# A nanobody against a Lactobacillus cysteine desulfurase

The target is a cysteine desulfurase from an unclassified Lactobacillus, and the sequence used here may represent just one domain of it.

Target sequence: MLKEVNTIKGDDKSYRVNKNIKRYSLTDVGFAKTKRGNFVMQRSLDPMDPYTAKKKLKIAIDGDLKLLDMSTTDASGLRAIDIFKNTGDKEAIEQYHFLINNLLDREILEIDE

The binder is a 120-residue nanobody (VHH), numbered sequentially along the chain rather than by an antibody scheme.

Starting binder: QVKLQQSGGGLVQPGGSLRLSCAASESISGNYVVGWYRQAPGNQRELVATIDNLGMTSYADSVKGRFTISRDNAKNTVYLQMNNLEPGDTAVYYCNLFIERYDGNNKPYWGQGTQVTVSS

Predicted starting complex, target first:
């Protein structure tokens, strides 16, 4: 659900759209504009299995660049999963943090605090 | 349609080095992964190394520390530097471009393959 602040299942950090965000930054990182005018990216968290990608990150930003939706999902993209649960999936967590840090560095997201 | 042109293979002695190249016919944008795969006769094709549009790399355990994947965006080219080669690295190496779309309509592209032979 698009909200002003968002946190994926099991994470202890929350994020919001960066106040300095530019539309060109979204397309540069791989977001695509939807017919409704939102920006969406879906990305594999399984680098050594990119075709079947058992775990995915979905990020959506609304057309006004104010609201954010984030989730980690199974291969279908429809079922939310917790990549941190129990021992955690260390490679998926690394991929998630790499992407998030890239989005922070590009002023697309910022930490909510 | 994107075409991938490979080069750089050959015959090398154990302990030697080769650099493979995979040149795309056009600039690639969006959310994508470039991977190097290899296949020895009678075996399944296996993923060796990947690099994505943001520069994140990953490697199979069998090649970590010996192989390095890199990207030159100005040339639309991805490289696989293979050092300290072993006979078990002998295979046909394929580059692959996988463009991941949010709607699930993903498009894979394959290079033509290049032979690497590690033999004394």
């Amino acid at each position: 659900m698009l909200k002003e602040v968002n946190t994926i299942k099991g994470d202890d950090k929350s994020y919001r759209v960066n106040k300095n965000i530019k539309r060109y930054s979204l397309t540069d990182v791989g977001f695509a504009k939807t017919k409704r005018g939102n920006f969406v990216m879906q990305r594999s968290l399984d680098p050594m299995d990119p075709y079947t990608a058992k775990k995915k990150l979905k990020i959506a930003i609304d057309g006004d660049l104010k609201l954010l939706d984030m989730s980690t999902t199974d291969a279908s993209g429809l079922r939310a999963i917790d990549i941190f649960k129990n021992t955690g999936d260390k490679e998926a967590i690394e991929q998630y943090h790499f992407l998030i840090n890239n989005l922070l560095d590009r002023e697309i997201l910022e930490i909510d605090e | 349609q994107v075409k991938l042109q490979q080069s750089g293979g050959g015959l090398v002695q154990p302990g030697g080095s080769l650099r493979l190249s995979c040149a795309a016919s056009e600039s690639i944008s969006g959310n994508y992964v470039v991977g190097w795969y290899r296949q020895a006769p009678g075996n399944q094709r296996e993923l060796v190394a990947t690099i994505d549009n943001l520069g994140m790399t990953s490697y199979a355990d069998s090649v970590k520390g010996r192989f390095t994947i890199s990207r030159d965006n100005a040339k639309n080219t991805v490289y696989l530097q293979m050092n300290n080669l072993e006979p078990g690295d002998t295979a046909v190496y394929y580059c692959n471009l996988f463009i991941e779309r949010y709607d699930g309509n993903n498009k894979p592209y394959w290079g033509q393959g290049t032979q690497v032979t590690v033999s004394s």

The site spans a target strand containing Gln42, Arg43 and Ser44, the following loop from Leu45 to Tyr51, and helical residues including Val29, Gln95, Phe98 and Asn102. All structures and binding effects described here are computed, and none is measured. Each variant is built on the best design so far, the incumbent, and compared with it.

## The Arg43 strand and the Tyr51 loop

Probably, combining N31Y and N53W leaves the binder holding the target far less tightly. In the starting design, binder Asn31 in CDR1 and Asn53 in CDR2 both hydrogen-bond to target Arg43, and they also bond to the target backbone at Gln42 and Val29, respectively. The variant yields no reliable bound structure, so it is only an inference that two large aromatics disrupt this polar network.

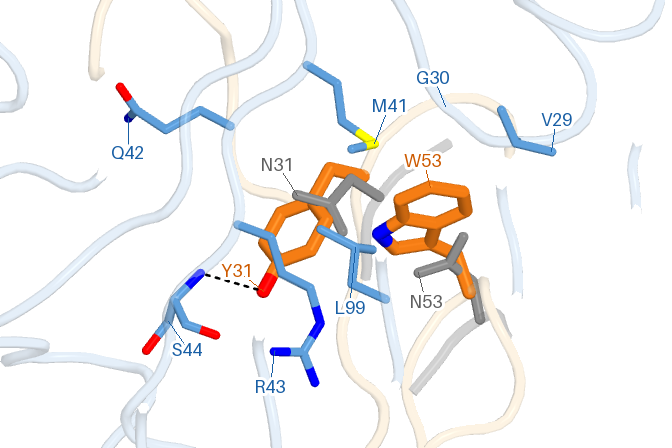
N31Y and N53W near target Val29, Gln42 and Arg43, with old side chains in gray, new ones in orange and target residues in blue. In every panel, a dashed line is a polar contact in that particular model; the text goes by what most predictions agree on, which may be fewer bonds.

For F98Y with P108A, the takeaway is that predicted binding improves. Both CDR3 positions keep their partners: binder residue 98 lies against target Pro50 and Tyr51, and residue 108 against Tyr51. Elsewhere, binder Glu100 trades packing on target Arg43 for a salt bridge to target Lys56, while binder Trp110 leaves Tyr51. A small resettling of CDR3 may account for the gain. The pair becomes part of the incumbent.

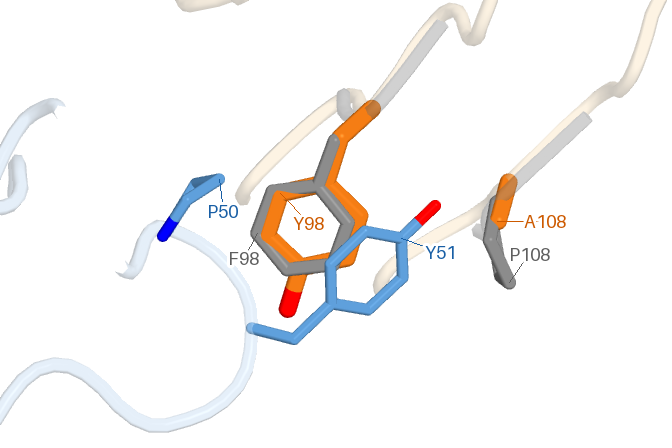
F98Y and P108A beside target Pro50 and Tyr51.

Incorporating M56R and N96D is expected to reduce affinity sharply. Binder Met56 in CDR2 rests on target Gln95 and Phe98. Arginine keeps the Phe98 contact and hydrogen-bonds to Gln95 and the target's Ser44 backbone, but brings its positive charge close to target Arg43. In CDR3, binder Asp96 bonds to and packs against target Tyr51 as asparagine does. Repulsion in this pose may contribute, as may lost packing at binder Leu47 and Leu54.

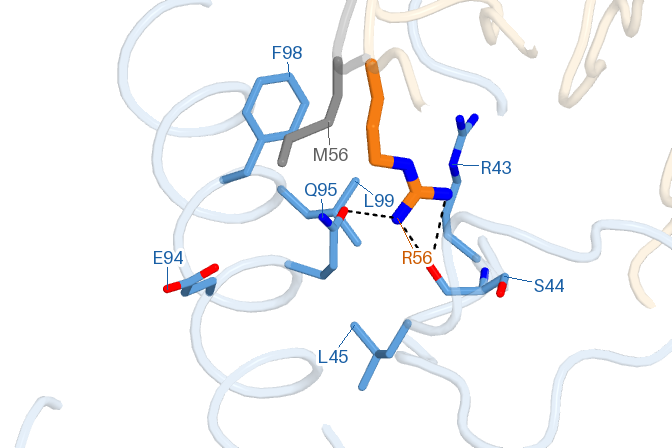
M56R among target Arg43, Ser44, Gln95 and Phe98.

## CDR1 and the strand

Assessed together, G30D and N31G give a binder predicted to fall far below the incumbent. Binder position 30 only grazes the target with either side chain. Glycine at 31, however, gives up the asparagine's hydrogen bonds to target Gln42 and Arg43 and its packing on Arg43. That loss is a plausible cause, although the added charge cannot be excluded.

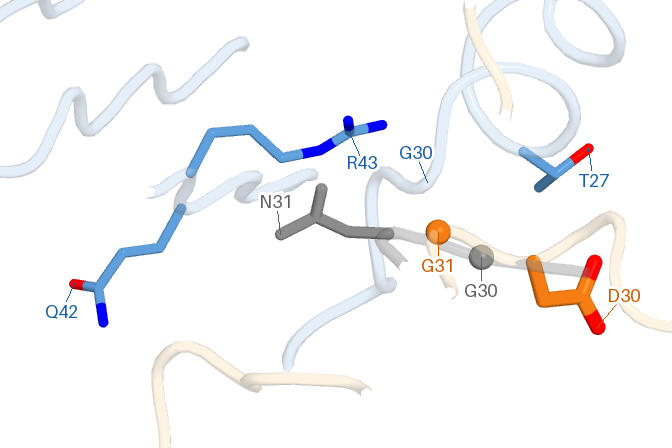
G30D and N31G near target Thr27, Gly30, Gln42 and Arg43.

What N31Q and E100Y do to modelled binding is weaken it. The longer amide at binder position 31 keeps the bond to the target's Gln42 backbone and still lies against Arg43, but no longer hydrogen-bonds to it. Binder Tyr100 exchanges the salt bridge with target Lys56 for a bond to the target's Pro50 backbone. Either change could carry the cost.

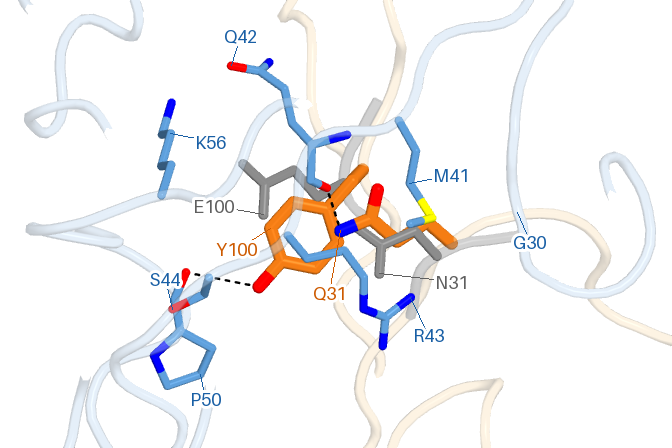
N31Q and E100Y with target Gln42, Arg43, Pro50 and Lys56.

With G30S and N31Y, the binder probably holds the target about as tightly as before. Binder Ser30 remains peripheral. Binder Tyr31 lies against target Arg43 without the asparagine's hydrogen bonds, and binder Asn53 also loses its bond to Arg43. The ring, along with new packing by binder Glu100 on that arginine, may compensate. Tyrosine at 31 is therefore tolerable in this setting, but the incumbent stays.

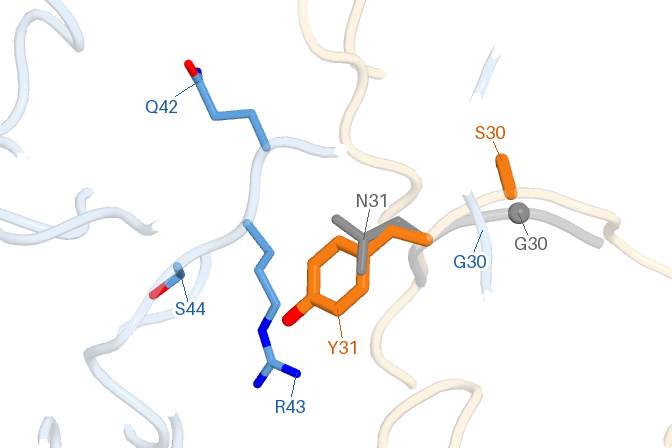
G30S and N31Y near target Gly30, Gln42 and Arg43.

## CDR2 between the loop and the helices

The computed result for S58R with Y98F is that binding deteriorates. Binder Arg58 contacts target Pro47 and Met48, as serine does, with no charged partner. Binder Phe98 keeps the Pro50 and Tyr51 contacts, while framework Leu47 loses target Pro50. Reversing part of the earlier gain may matter, as may placing a long charged chain on a nonpolar patch.

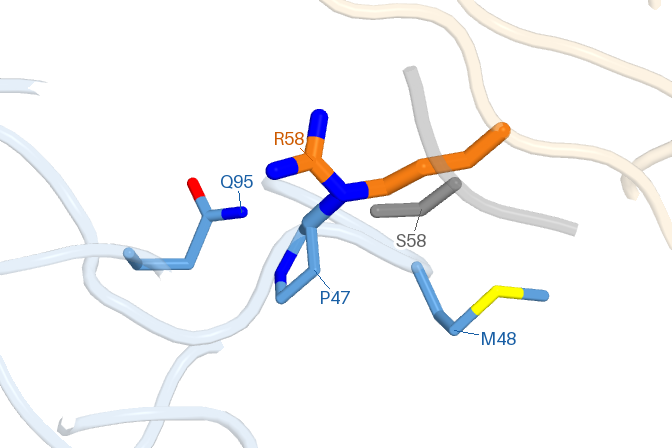
S58R beside target Pro47, Met48 and Gln95.

Introducing G30T and L54F is predicted to leave affinity about level. Binder Thr30 scarcely reaches the target. Binder Leu54 packs against target Val29, Arg43, Phe98 and Asn102; phenylalanine loses Phe98 but adds Met41, Leu99 and Leu103. This largely hydrophobic patch appears to accept a ring without rewarding it, and neither replacement is kept.

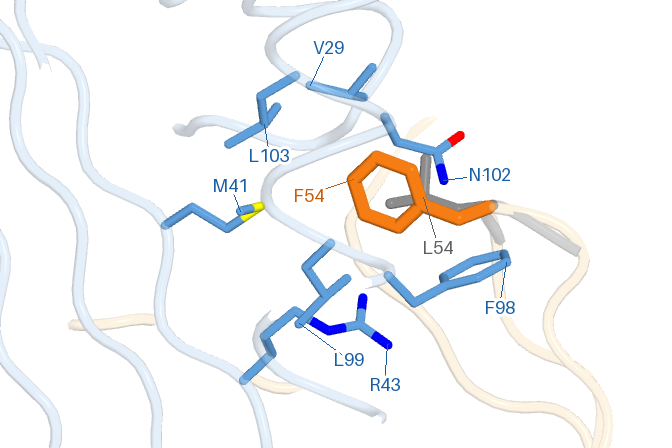
L54F among target Val29, Met41, Arg43, Phe98, Leu99, Asn102 and Leu103.

The variant carrying D52F and Y98S underperforms the incumbent by a wide predicted margin. Binder Asp52 forms a salt bridge with target Arg43, whereas phenylalanine merely rests against Arg43 and Pro47. Binder Ser98 is too short to keep the tyrosine's packing on target Pro50 and Tyr51. Charge pairing and loop coverage disappear together, so their costs cannot be separated.

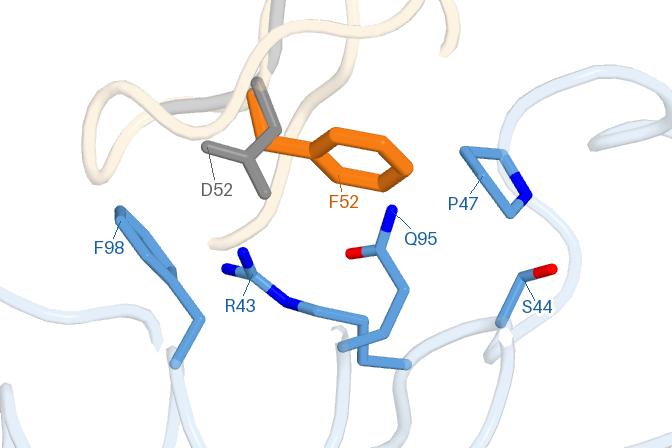
D52F near target Arg43, Ser44 and Pro47.

S58G and E100Q leave computed binding much as it is. Binder Gly58 gives up most contact with target Pro47 and Met48, while binder Thr50 gains a hydrogen bond to the Pro47 backbone. Binder Gln100 loses the salt bridge to target Lys56, which suggests that this bridge is dispensable or its loss is offset. The incumbent is unchanged.

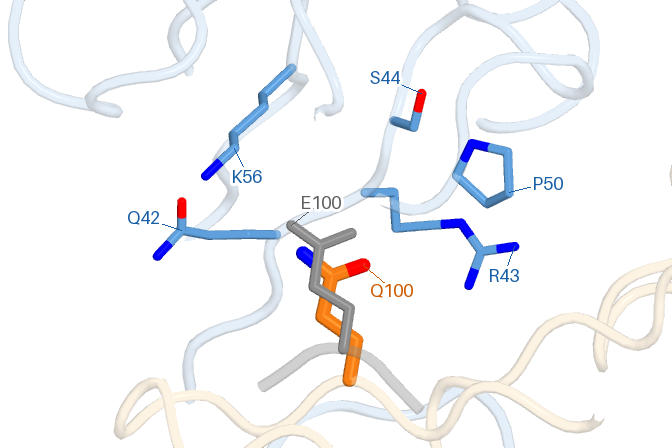
E100Q near target Gln42, Pro50 and Lys56.

T50I with M56L probably loosens the binder's hold. Binder Thr50 only brushes target Pro47 and Met48 in the incumbent, and isoleucine brushes Met48 alone. Binder Leu56 keeps target Phe98 but loses methionine's contact with Gln95, and binder Ser58 slips off Pro47. These branched hydrophobic side chains seem to fit less well.

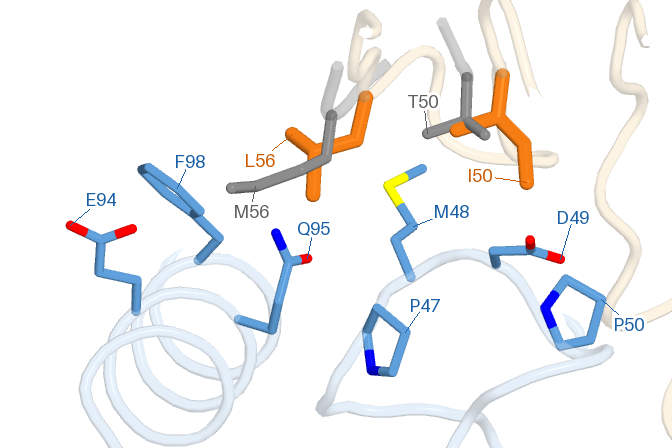
T50I and M56L with target Pro47, Met48, Gln95 and Phe98.

For M56R with S58G, the prediction is that binding improves. Where methionine only packs, binder Arg56 hydrogen-bonds to target Gln95 and the Ser44 backbone while lying against Pro47 and Phe98. The close approach to target Arg43 seen earlier is absent. Binder Gly58 withdraws from the target loop, and binder Thr50 again bonds to the Pro47 backbone. Glycine may make room for a better arginine pose, though the earlier M56R variant also differs at position 96. Both replacements are carried forward.

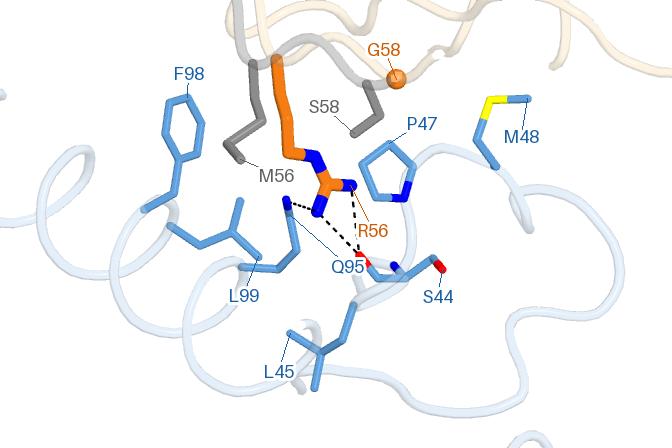
M56R and S58G with target Ser44, Pro47, Met48, Gln95 and Phe98.

Incorporating T50L and R56H should, by the calculations, cut affinity substantially. Binder Leu50 contacts target Met48 and Pro50 but has no hydroxyl for the Pro47 backbone bond. Binder His56 retains target Gln95 and Phe98 yet loses Ser44 and Pro47. The likely cost is the loss of backbone anchoring at both positions.

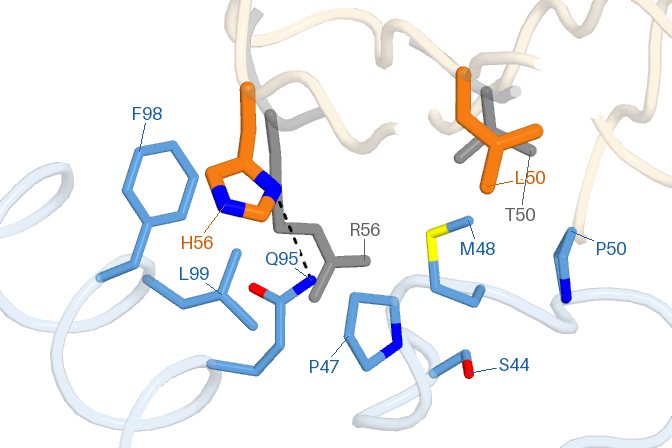
T50L and R56H near target Ser44, Pro47, Met48, Pro50, Gln95 and Phe98.

With T50L and G58L, the modelled binder trails the incumbent by a long way. Both leucines settle against target Met48, and binder Leu50 also meets Asp49. The Pro47 backbone bond disappears, and framework Leu47 loses both target Met48 and Pro50, although binder Tyr37 gains contacts with the loop. The added bulk seems to displace existing packing.

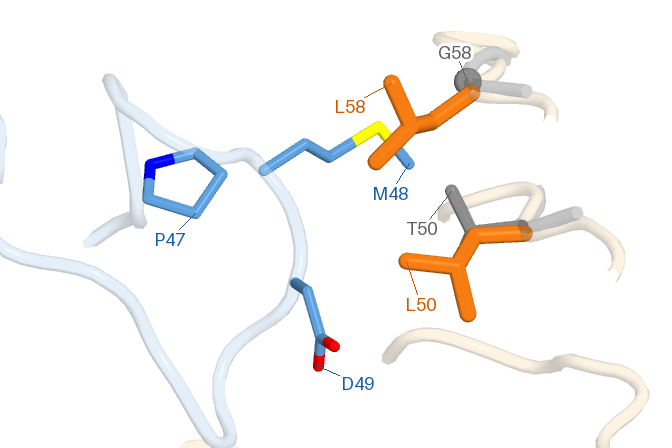
T50L and G58L beside target Pro47, Met48 and Asp49.

## Tyr51 and its neighbors across the interface

The expected effect of N96S and Y98L is to leave binding roughly as it is. Binder Ser96 loses the hydrogen bond and most contact with target Tyr51. Binder Leu98 covers target Pro50 and Tyr51, where the incumbent's tyrosine now covers only Tyr51. That packing may offset the lost bond, suggesting that position 98 need not be aromatic. Neither replacement is adopted.

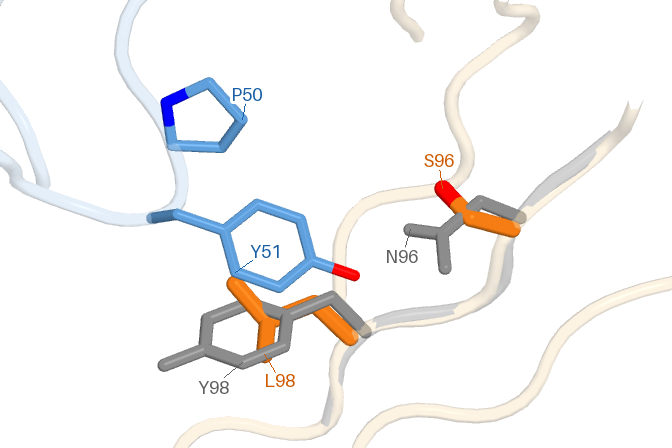
N96S and Y98L beside target Pro50 and Tyr51.

Probably, N96D with E100Q leaves the binder holding the target more tightly. Binder Asp96 keeps asparagine's packing and hydrogen bond with target Tyr51. Binder Glu100 no longer has its salt bridge in this incumbent, and glutamine likewise only skims target Gln42. The contacts do not explain the gain, although a carboxylate can be a stronger acceptor for a tyrosine hydroxyl. Both replacements join the incumbent, so Arg56 and Asp96, earlier unfavorable as a pair, now coexist in a changed background.

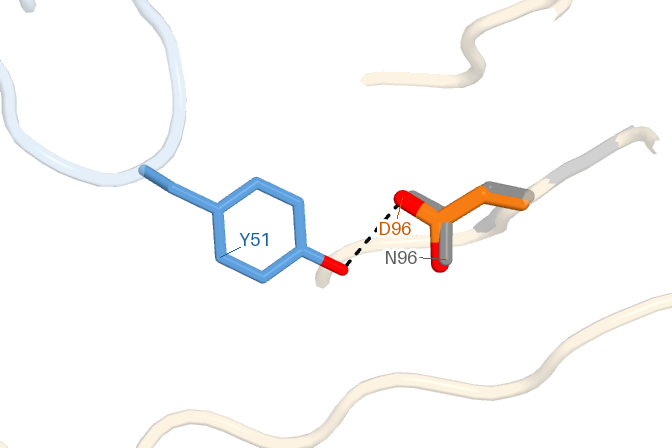
N96D beside target Tyr51.

The takeaway for R56F with D96N is a steep decline in predicted binding. Binder Phe56 packs against target Pro47, Glu94, Gln95 and Phe98 but cannot reproduce arginine's hydrogen bonds to Ser44 and Gln95. Binder Asn96 keeps the Tyr51 contacts. The lost bonds are the more visible explanation, though the reversion at 96 may contribute.

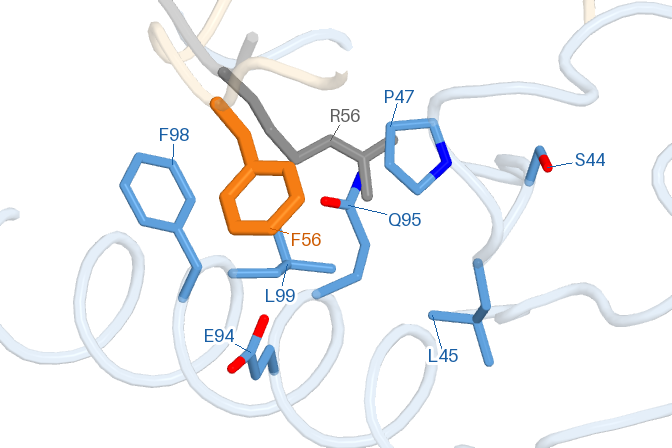
R56F among target Ser44, Pro47, Glu94, Gln95 and Phe98.

Introducing N31Y and D96A is expected to lower affinity greatly. Binder Tyr31 packs on target Arg43 in place of asparagine's hydrogen bonds, and binder Ala96 has no stable target contact. Binder Asp52, Asn53 and Leu54 all lose their interactions with Arg43 as well. Since N31Y is tolerated in an earlier variant, this collapse probably depends on the background or on the simultaneous loss at target Tyr51.

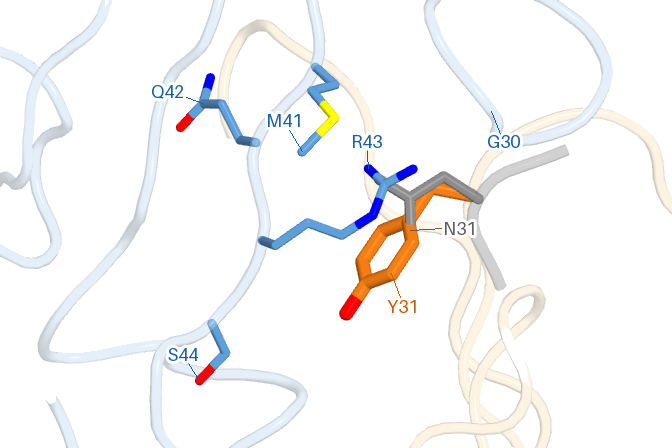
N31Y near target Gly30, Gln42 and Arg43.

## What the target wants from a binder

The best design carries M56R, S58G, N96D, F98Y, E100Q and P108A. It is predicted to bind far better than the starting nanobody, and its interface is modelled with confidence.

Final binder: QVKLQQSGGGLVQPGGSLRLSCAASESISGNYVVGWYRQAPGNQRELVATIDNLGRTGYADSVKGRFTISRDNAKNTVYLQMNNLEPGDTAVYYCDLYIQRYDGNNKAYWGQGTQVTVSS

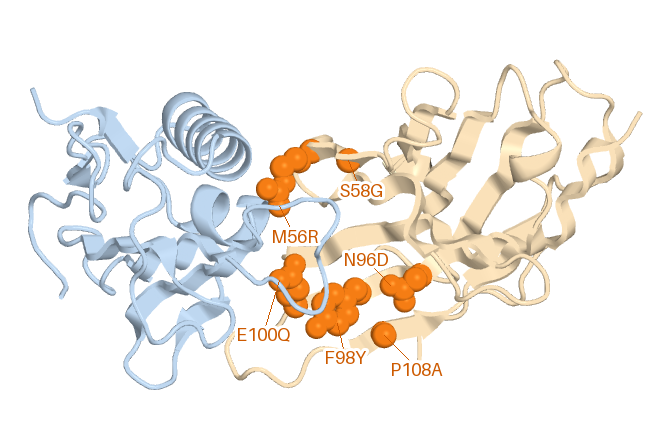
The final complex, with the target in pale blue, the binder in pale orange and side chains that differ from the start as orange spheres.

Because replacements come in pairs, individual preferences remain inferences. Around target Arg43, the predictions favor a compact polar cluster: binder Asp52 for the salt bridge, with Asn31 and Asn53 bonding to the arginine and nearby backbone. Binder position 54 suits a hydrophobic side chain, either leucine or phenylalanine.

Between the target's loop and the helix bearing Gln95 and Phe98, they favor binder Arg56 together with Gly58 and Thr50. This combination provides hydrogen bonds to target Gln95 and to the backbone at Ser44 and Pro47, while framework Leu47 covers target Met48 and Pro50.

At target Tyr51, they favor a hydrogen-bond acceptor at binder position 96, best represented by aspartate alongside Gln100, and a sizable packing residue at 98, with Ala108 nearby. Binder Tyr102 covers target Thr34 and Val40 but is never varied.

The predictions argue against larger hydrophobic residues at binder position 50, bulk at 58, and giving up Arg56 once Gly58 is present. They also discourage placing a positive charge close to target Arg43, or disturbing its polar partners while stripping contact from Tyr51.